The target is a bacterial RidA family protein: MTNLKAPTPVGPYSMFRYLSNKTNWTMAGSIPIDPLSGKLNNDTVEDEVNQVFDNIEAVLAENDKTLKDIGKFTVFLMDLSYTPLVNAEIEKRIKGAYPARSTIQVAGLPMGSRVEIECLG

The starting binder is a nanobody, numbered sequentially along its chain: QVQLVESGGGMVQPGGSLRLSCAASGFLISRFILSWVRRAPGKGPEWVSTINAHGTRTNYADSVKGRFTISRDNAKNTLYLQMNSLKPEDTALYYCAAIFFQRMTAHWGQGTQVTVSS

All structures and binding effects described here are computed predictions, not measurements.

Problem. Binder T50 in CDR2 hydrogen-bonds to target D34, and T105 in CDR3 grazes target A6. Is binding diminished by changing T to D at position 50 and T to Y at position 105?

Solution. Yes, predicted binding is greatly diminished, and no reliable pose emerges. Placing one aspartate beside another may cause repulsion, though the tyrosine could also contribute.

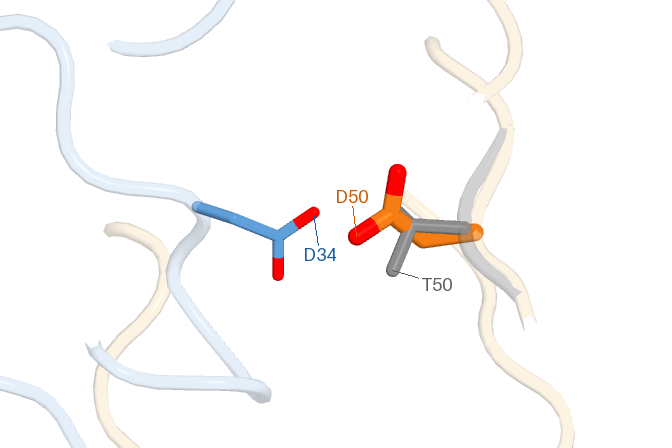
T to D at position 50, overlaid on the earlier pose near target D34, with the old side chain gray, the new orange and target residues blue. Dashes in these pictures mark polar contacts in a single prediction; the text goes by what most predictions agree on, which may be fewer bonds.

Problem. In CDR3, F100 grazes target E62, while F101 packs against target P35, N55, A58 and V59. Do F to S at position 100 and F to V at position 101 strengthen binding?

Solution. Yes, predicted binding is much stronger, making this the best design so far. Binder S100 hydrogen-bonds to target E62, which binder R31 and F32 now also touch. V101 keeps its predecessor's packing and backbone hydrogen bond to E62. Smaller side chains may seat the loop better against this helix.

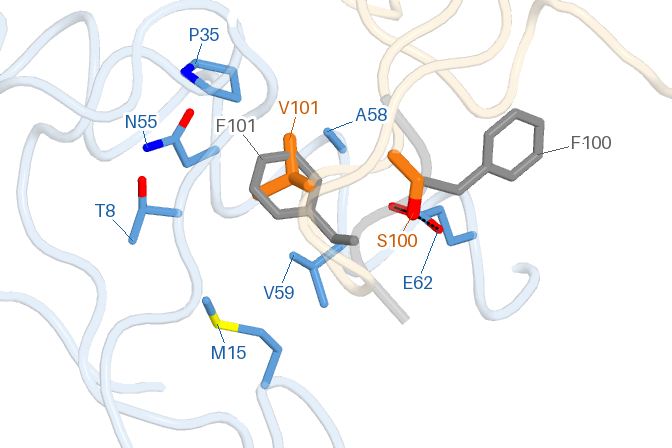
F to S at position 100 and F to V at position 101, with target P35, V59 and E62.

Problem. F32 in CDR1 rests against target E62. Q102 in CDR3 touches target V59 and hydrogen-bonds to N63 and, through its backbone, E62. What do F to R at position 32 and Q to R at position 102 do to affinity?

Solution. They sharply reduce predicted affinity. Binder R102 gains a salt bridge to E62, apparently too little to offset the lost N63 bond and looser contact at position 32.

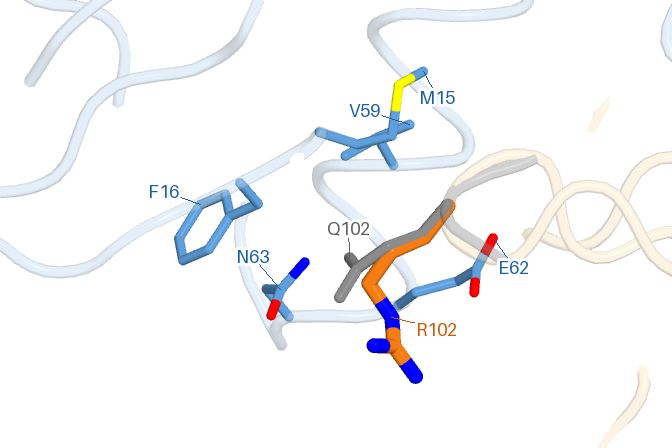
Q to R at position 102, with target E62 and N63.

Problem. Binder Q102 bonds to target E62 and N63, while M104 in CDR3 brushes target P7, T8 and I33. Is binding diminished by Q to I at position 102 and M to G at position 104?

Solution. Yes, modelled binding falls steeply, leaving the pose uncertain. Isoleucine cannot replace the amide's hydrogen bond, and glycine may loosen the loop.

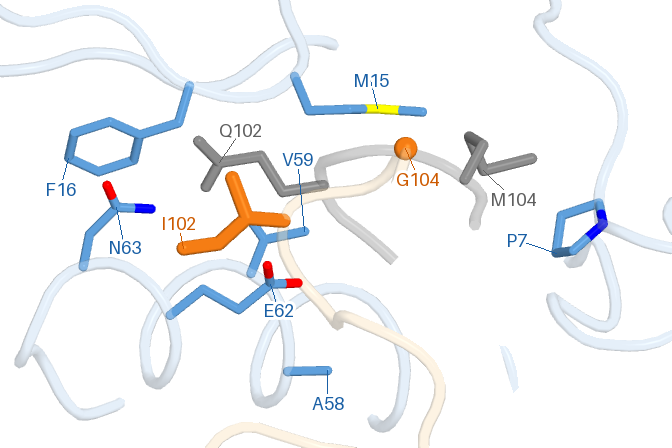
Q to I at position 102 and M to G at position 104, overlaid on the earlier pose near target P7 and N63.

Problem. The side chains of binder S100 and Q102 hydrogen-bond to target E62 and N63, respectively. Do S to R at position 100 and Q to A at position 102 strengthen binding?

Solution. No, predicted binding gets much weaker. Arginine hardly reaches E62, and alanine touches target M15 and V59 without bonding to N63. Losing both side-chain bonds probably matters.

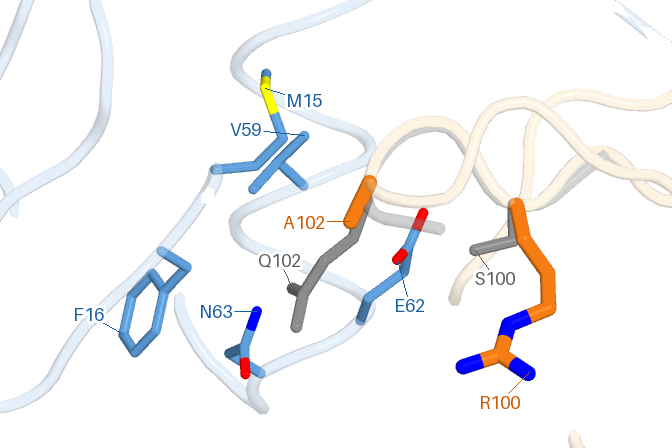
S to R at position 100 and Q to A at position 102, with target E62 and N63.

Problem. In CDR3, I99 lies against target loop residues P35 and L36, and S100 bonds to target E62. What do I to M at position 99 and S to N at position 100 do to affinity?

Solution. They greatly reduce computed affinity. No dependable pose shows why, but flexible methionine and larger asparagine may fit less snugly.

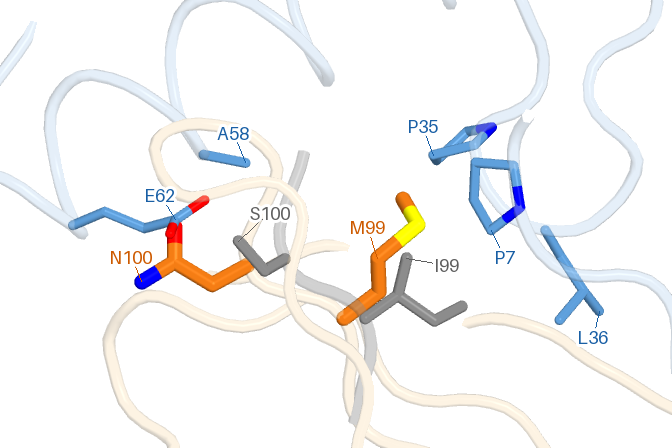
I to M at position 99 and S to N at position 100, overlaid on the earlier pose near target P35, L36 and E62.

Problem. I33 in CDR1 contacts target D54 and A58, while A53 in CDR2 skims target A58. Is binding diminished by I to L at position 33 and A to V at position 53?

Solution. No; predicted binding is enhanced, and both changes carry forward. Leucine contacts target P35 and A58, and valine contacts target E57 and A58. Extra nonpolar surface against the helix plausibly helps.

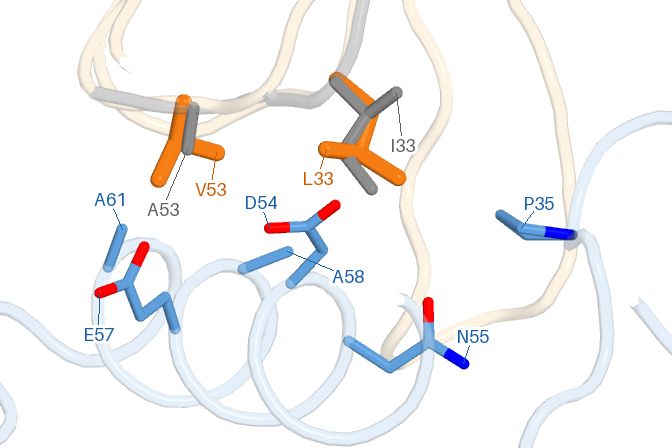
I to L at position 33 and A to V at position 53, with target P35, E57 and A58.

Problem. Binder I99 touches target P35 and L36, and binder M104 now also touches P35. Do I to P at position 99 and M to E at position 104 strengthen binding?

Solution. No, expected binding gets far weaker, with no trustworthy placement. Proline may distort CDR3, and glutamate brings charge toward a nonpolar patch.

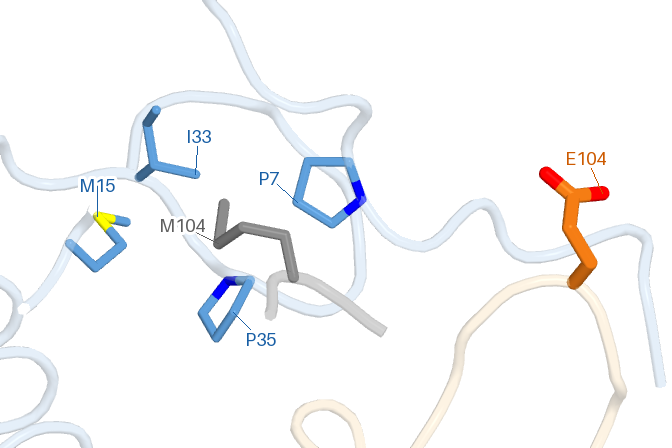
M to E at position 104, overlaid on the earlier pose near target P35.

Problem. R31 in CDR1 forms a salt bridge with target D64, as R57 in CDR2 does with target D54. What do R to G at position 31 and R to L at position 57 do to affinity?

Solution. They reduce predicted affinity severely, and the pose is unresolved. Removing both positive partners of these aspartates is a likely cause.

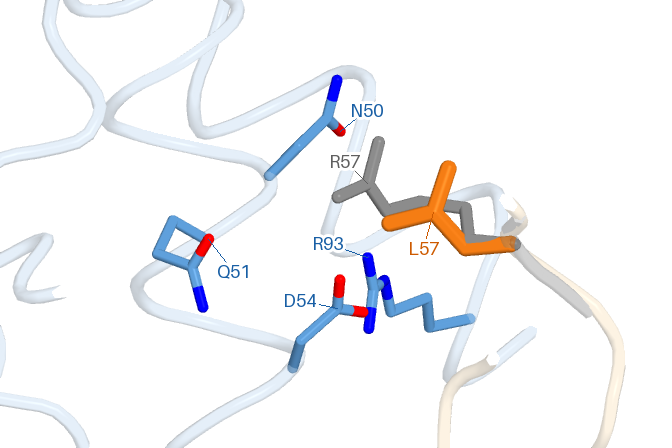
R to L at position 57, overlaid on the earlier pose near target N50 and D54.

Problem. Binder R31 contacts target A61, E62 and D64, and binder M104 meets target P35. Is binding diminished by R to Q at position 31 and M to T at position 104?

Solution. Yes, computed binding is greatly diminished, and contacts cannot be assigned reliably. Glutamine lacks the charge for a salt bridge, and threonine may fall short of P35.

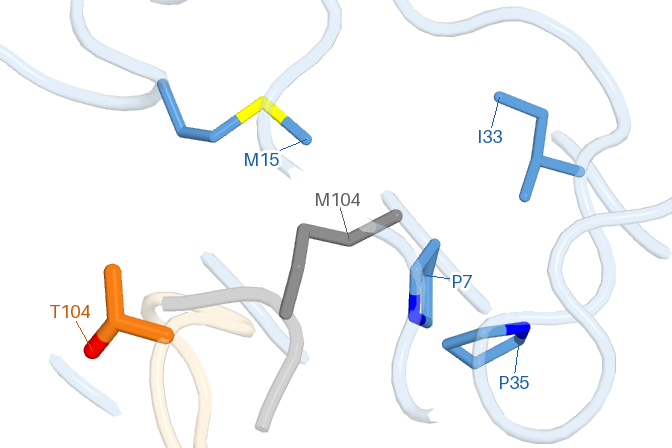
M to T at position 104, overlaid on the earlier pose near target P35.

Problem. Binder R31 pairs with target D64, and H54 in CDR2 leans on target E57. Do R to K at position 31 and H to Y at position 54 strengthen binding?

Solution. No, predicted binding stays about the same, and neither change is kept. Both replacements preserve the old contacts, which may explain the tie. Binder N52 switches its hydrogen bond from target D54 to E57.

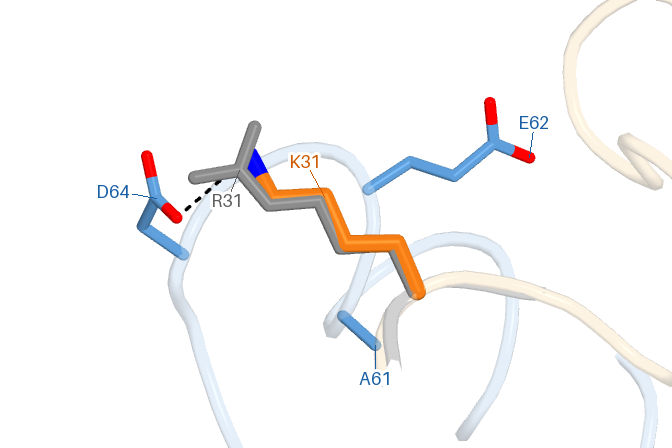
R to K at position 31, with target A61, E62 and D64.

Problem. Binder S100 bonds to target E62, and binder Q102 contacts target V59, E62 and N63. What do S to Y at position 100 and Q to T at position 102 do to affinity?

Solution. They reduce modelled affinity. Tyrosine only grazes E62. Threonine adds an E62 hydrogen bond but loses V59 and N63, perhaps because it is shorter than glutamine.

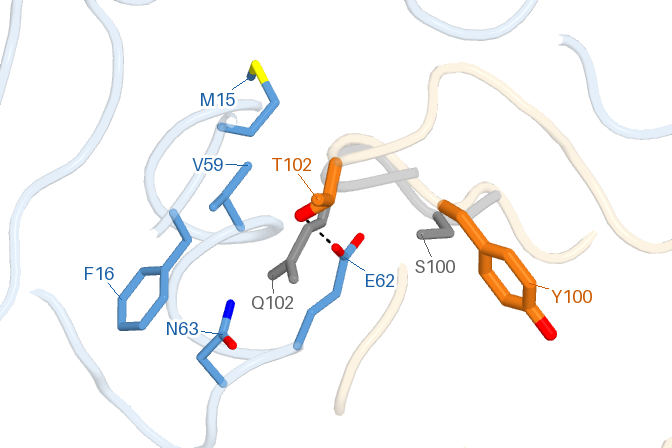
S to Y at position 100 and Q to T at position 102, with target M15, E62 and N63.

Problem. Binder F32 touches target E62, and binder I99 touches target P35 and L36. Is binding diminished by F to L at position 32 and I to R at position 99?

Solution. Yes, predicted binding drops sharply. Both replacements keep those contacts, and arginine even hydrogen-bonds to P35's backbone. However, binder L33 loses target A58 and binder N52 loses target D54, suggesting that the long, charged side chain may disturb the wider fit.

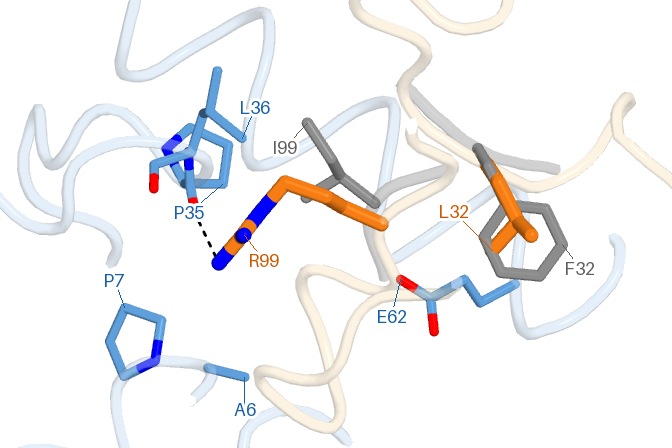
F to L at position 32 and I to R at position 99, with target P35, L36 and E62.

Problem. Binder H54 contacts target E57, while binder R57 touches target N50 and pairs with D54. Do H to N at position 54 and R to N at position 57 strengthen binding?

Solution. No, computed binding gets much weaker. Binder N54 scarcely reaches E57, and binder N52 loses its D54 bond. Binder N57 hydrogen-bonds to N50 and D54, probably a poor substitute for the salt bridge.

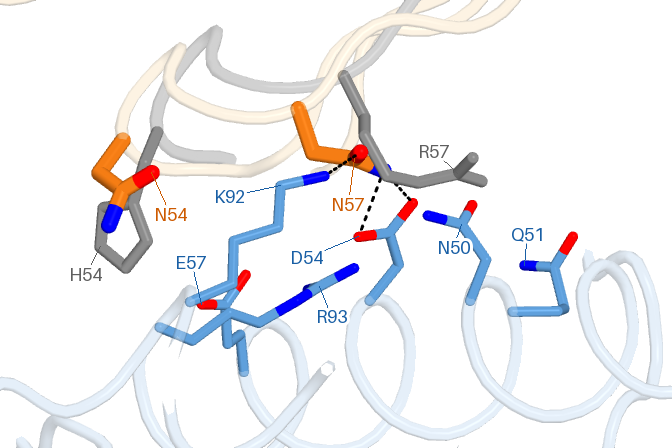
H to N at position 54 and R to N at position 57, with target N50, D54 and E57.

Problem. Binder H54 rests on target E57, and binder S100 bonds to target E62. What do H to S at position 54 and S to R at position 100 do to affinity?

Solution. They reduce expected affinity. Binder S54 and N52 gain hydrogen bonds to E57, but arginine again only skims E62. A small hydroxyl seems to suit position 100 better than a long, positive side chain.

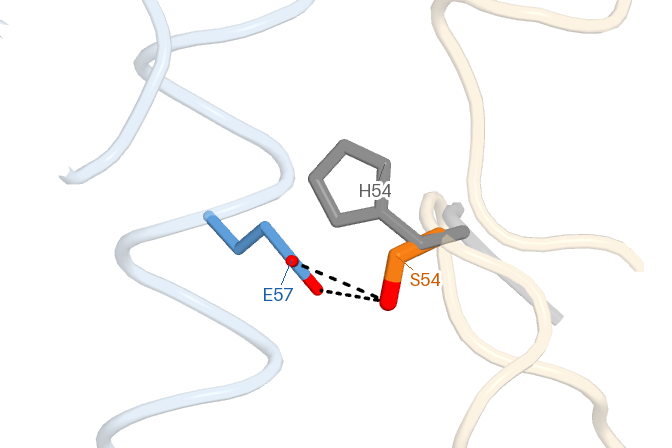
H to S at position 54, with target E57.

Problem. Binder R31 and R57 pair with target D64 and D54, respectively. Is binding diminished by R to Q at position 31 and R to H at position 57?

Solution. Yes, predicted binding is heavily diminished, without a convincing pose. Glutamine and mostly neutral histidine are polar, but these sites appear to need charge.

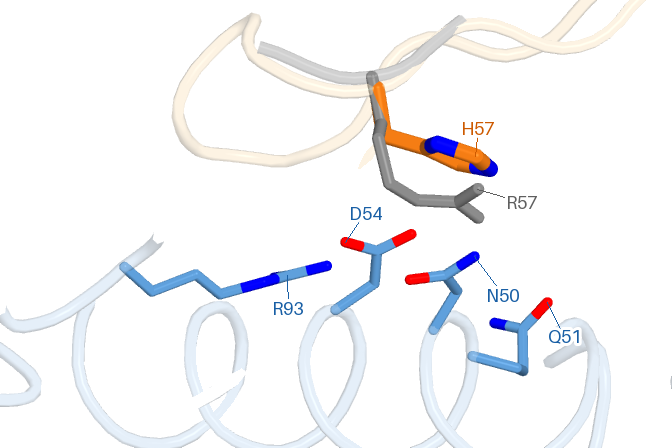
R to H at position 57, overlaid on the earlier pose near target D54 and R93.

Problem. In CDR1, R31 contacts target A61, E62 and D64, and L33 contacts target P35 and A58. Do R to K at position 31 and L to I at position 33 strengthen binding?

Solution. Yes, they strengthen predicted binding, and this variant becomes the best design so far. Lysine preserves the packing and salt bridge, while isoleucine keeps A58 but loses P35. These contacts do not explain the gain.

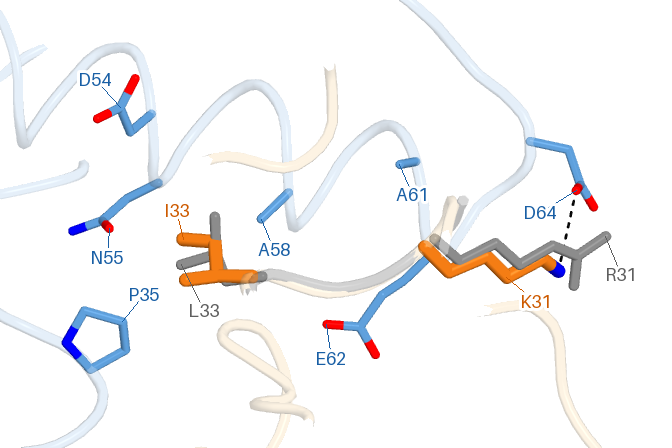
R to K at position 31 and L to I at position 33, with target P35, A58 and D64.

Problem. In CDR2, N52 hydrogen-bonds to target D54, and V53 sits against target E57 and A58. What do N to D at position 52 and V to Y at position 53 do to affinity?

Solution. They greatly reduce modelled affinity, and the binder's placement becomes unclear. The acidic helix may repel aspartate, and tyrosine may be too bulky.

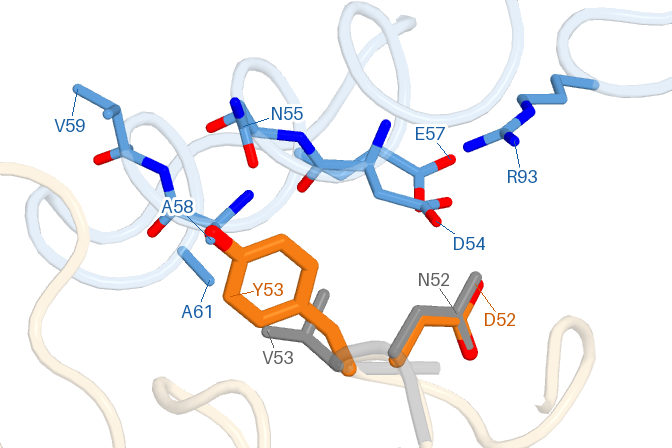
N to D at position 52 and V to Y at position 53, overlaid on the earlier pose near target D54, E57 and A58.

Problem. Binder H54 touches target E57, and binder V101 nestles among target P35, N55, A58 and V59. Is binding diminished by H to W at position 54 and V to Y at position 101?

Solution. Yes, predicted binding is far weaker. Tryptophan adds contact with target T66 and tyrosine with target M15, but position 101 loses A58 and its backbone bond to target E62. Phenylalanine keeps both in the starting design, so the added hydroxyl or the accompanying tryptophan may be shifting the fit.

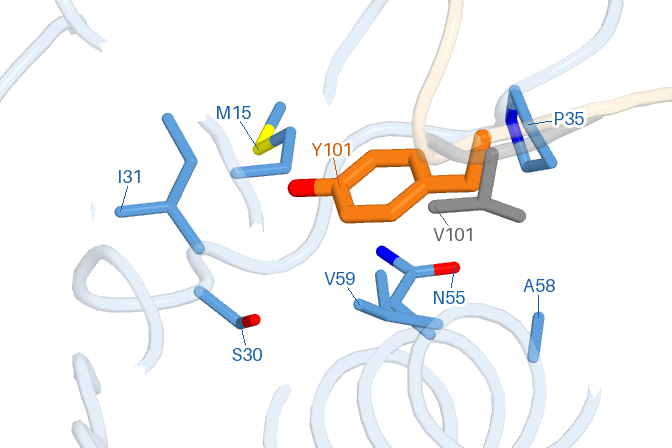
V to Y at position 101, with target M15, P35, N55, A58 and V59.

The best design overall carries K31, V53, S100 and V101, and is predicted to bind far better than the start, with a confidently modelled interface: QVQLVESGGGMVQPGGSLRLSCAASGFLISKFILSWVRRAPGKGPEWVSTINVHGTRTNYADSVKGRFTISRDNAKNTLYLQMNSLKPEDTALYYCAAISVQRMTAHWGQGTQVTVSS

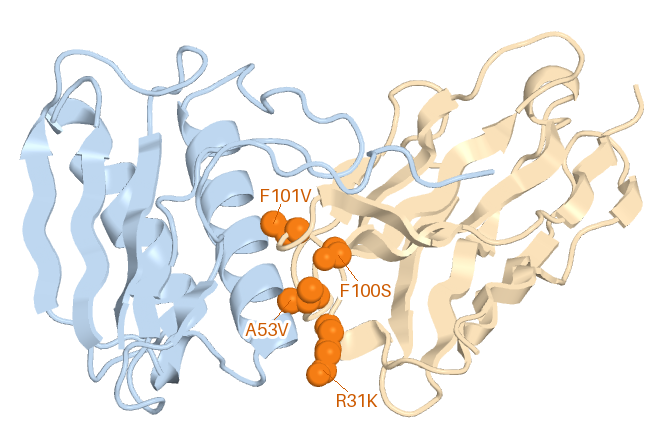
The final complex, with the target pale blue, the binder pale orange and side chains that differ from the start as orange spheres.

Because the changes come in pairs, individual preferences remain inferences. In CDR3, the predictions favor nonpolar I99 against target P35 and L36, compact V101 between target P35 and the helix, and S100 and Q102 hydrogen-bonding to target E62 and N63. In CDR1 and CDR2, they favor positive charges at positions 31 and 57 facing target D64 and D54, neutral N52 bonding to target D54, and aliphatic side chains at positions 33 and 53 over target A58.

The predictions disfavor removing those positive charges, placing acids beside target aspartates, replacing binder I99 or Q102, and putting bulky side chains at binder positions 100 and 101.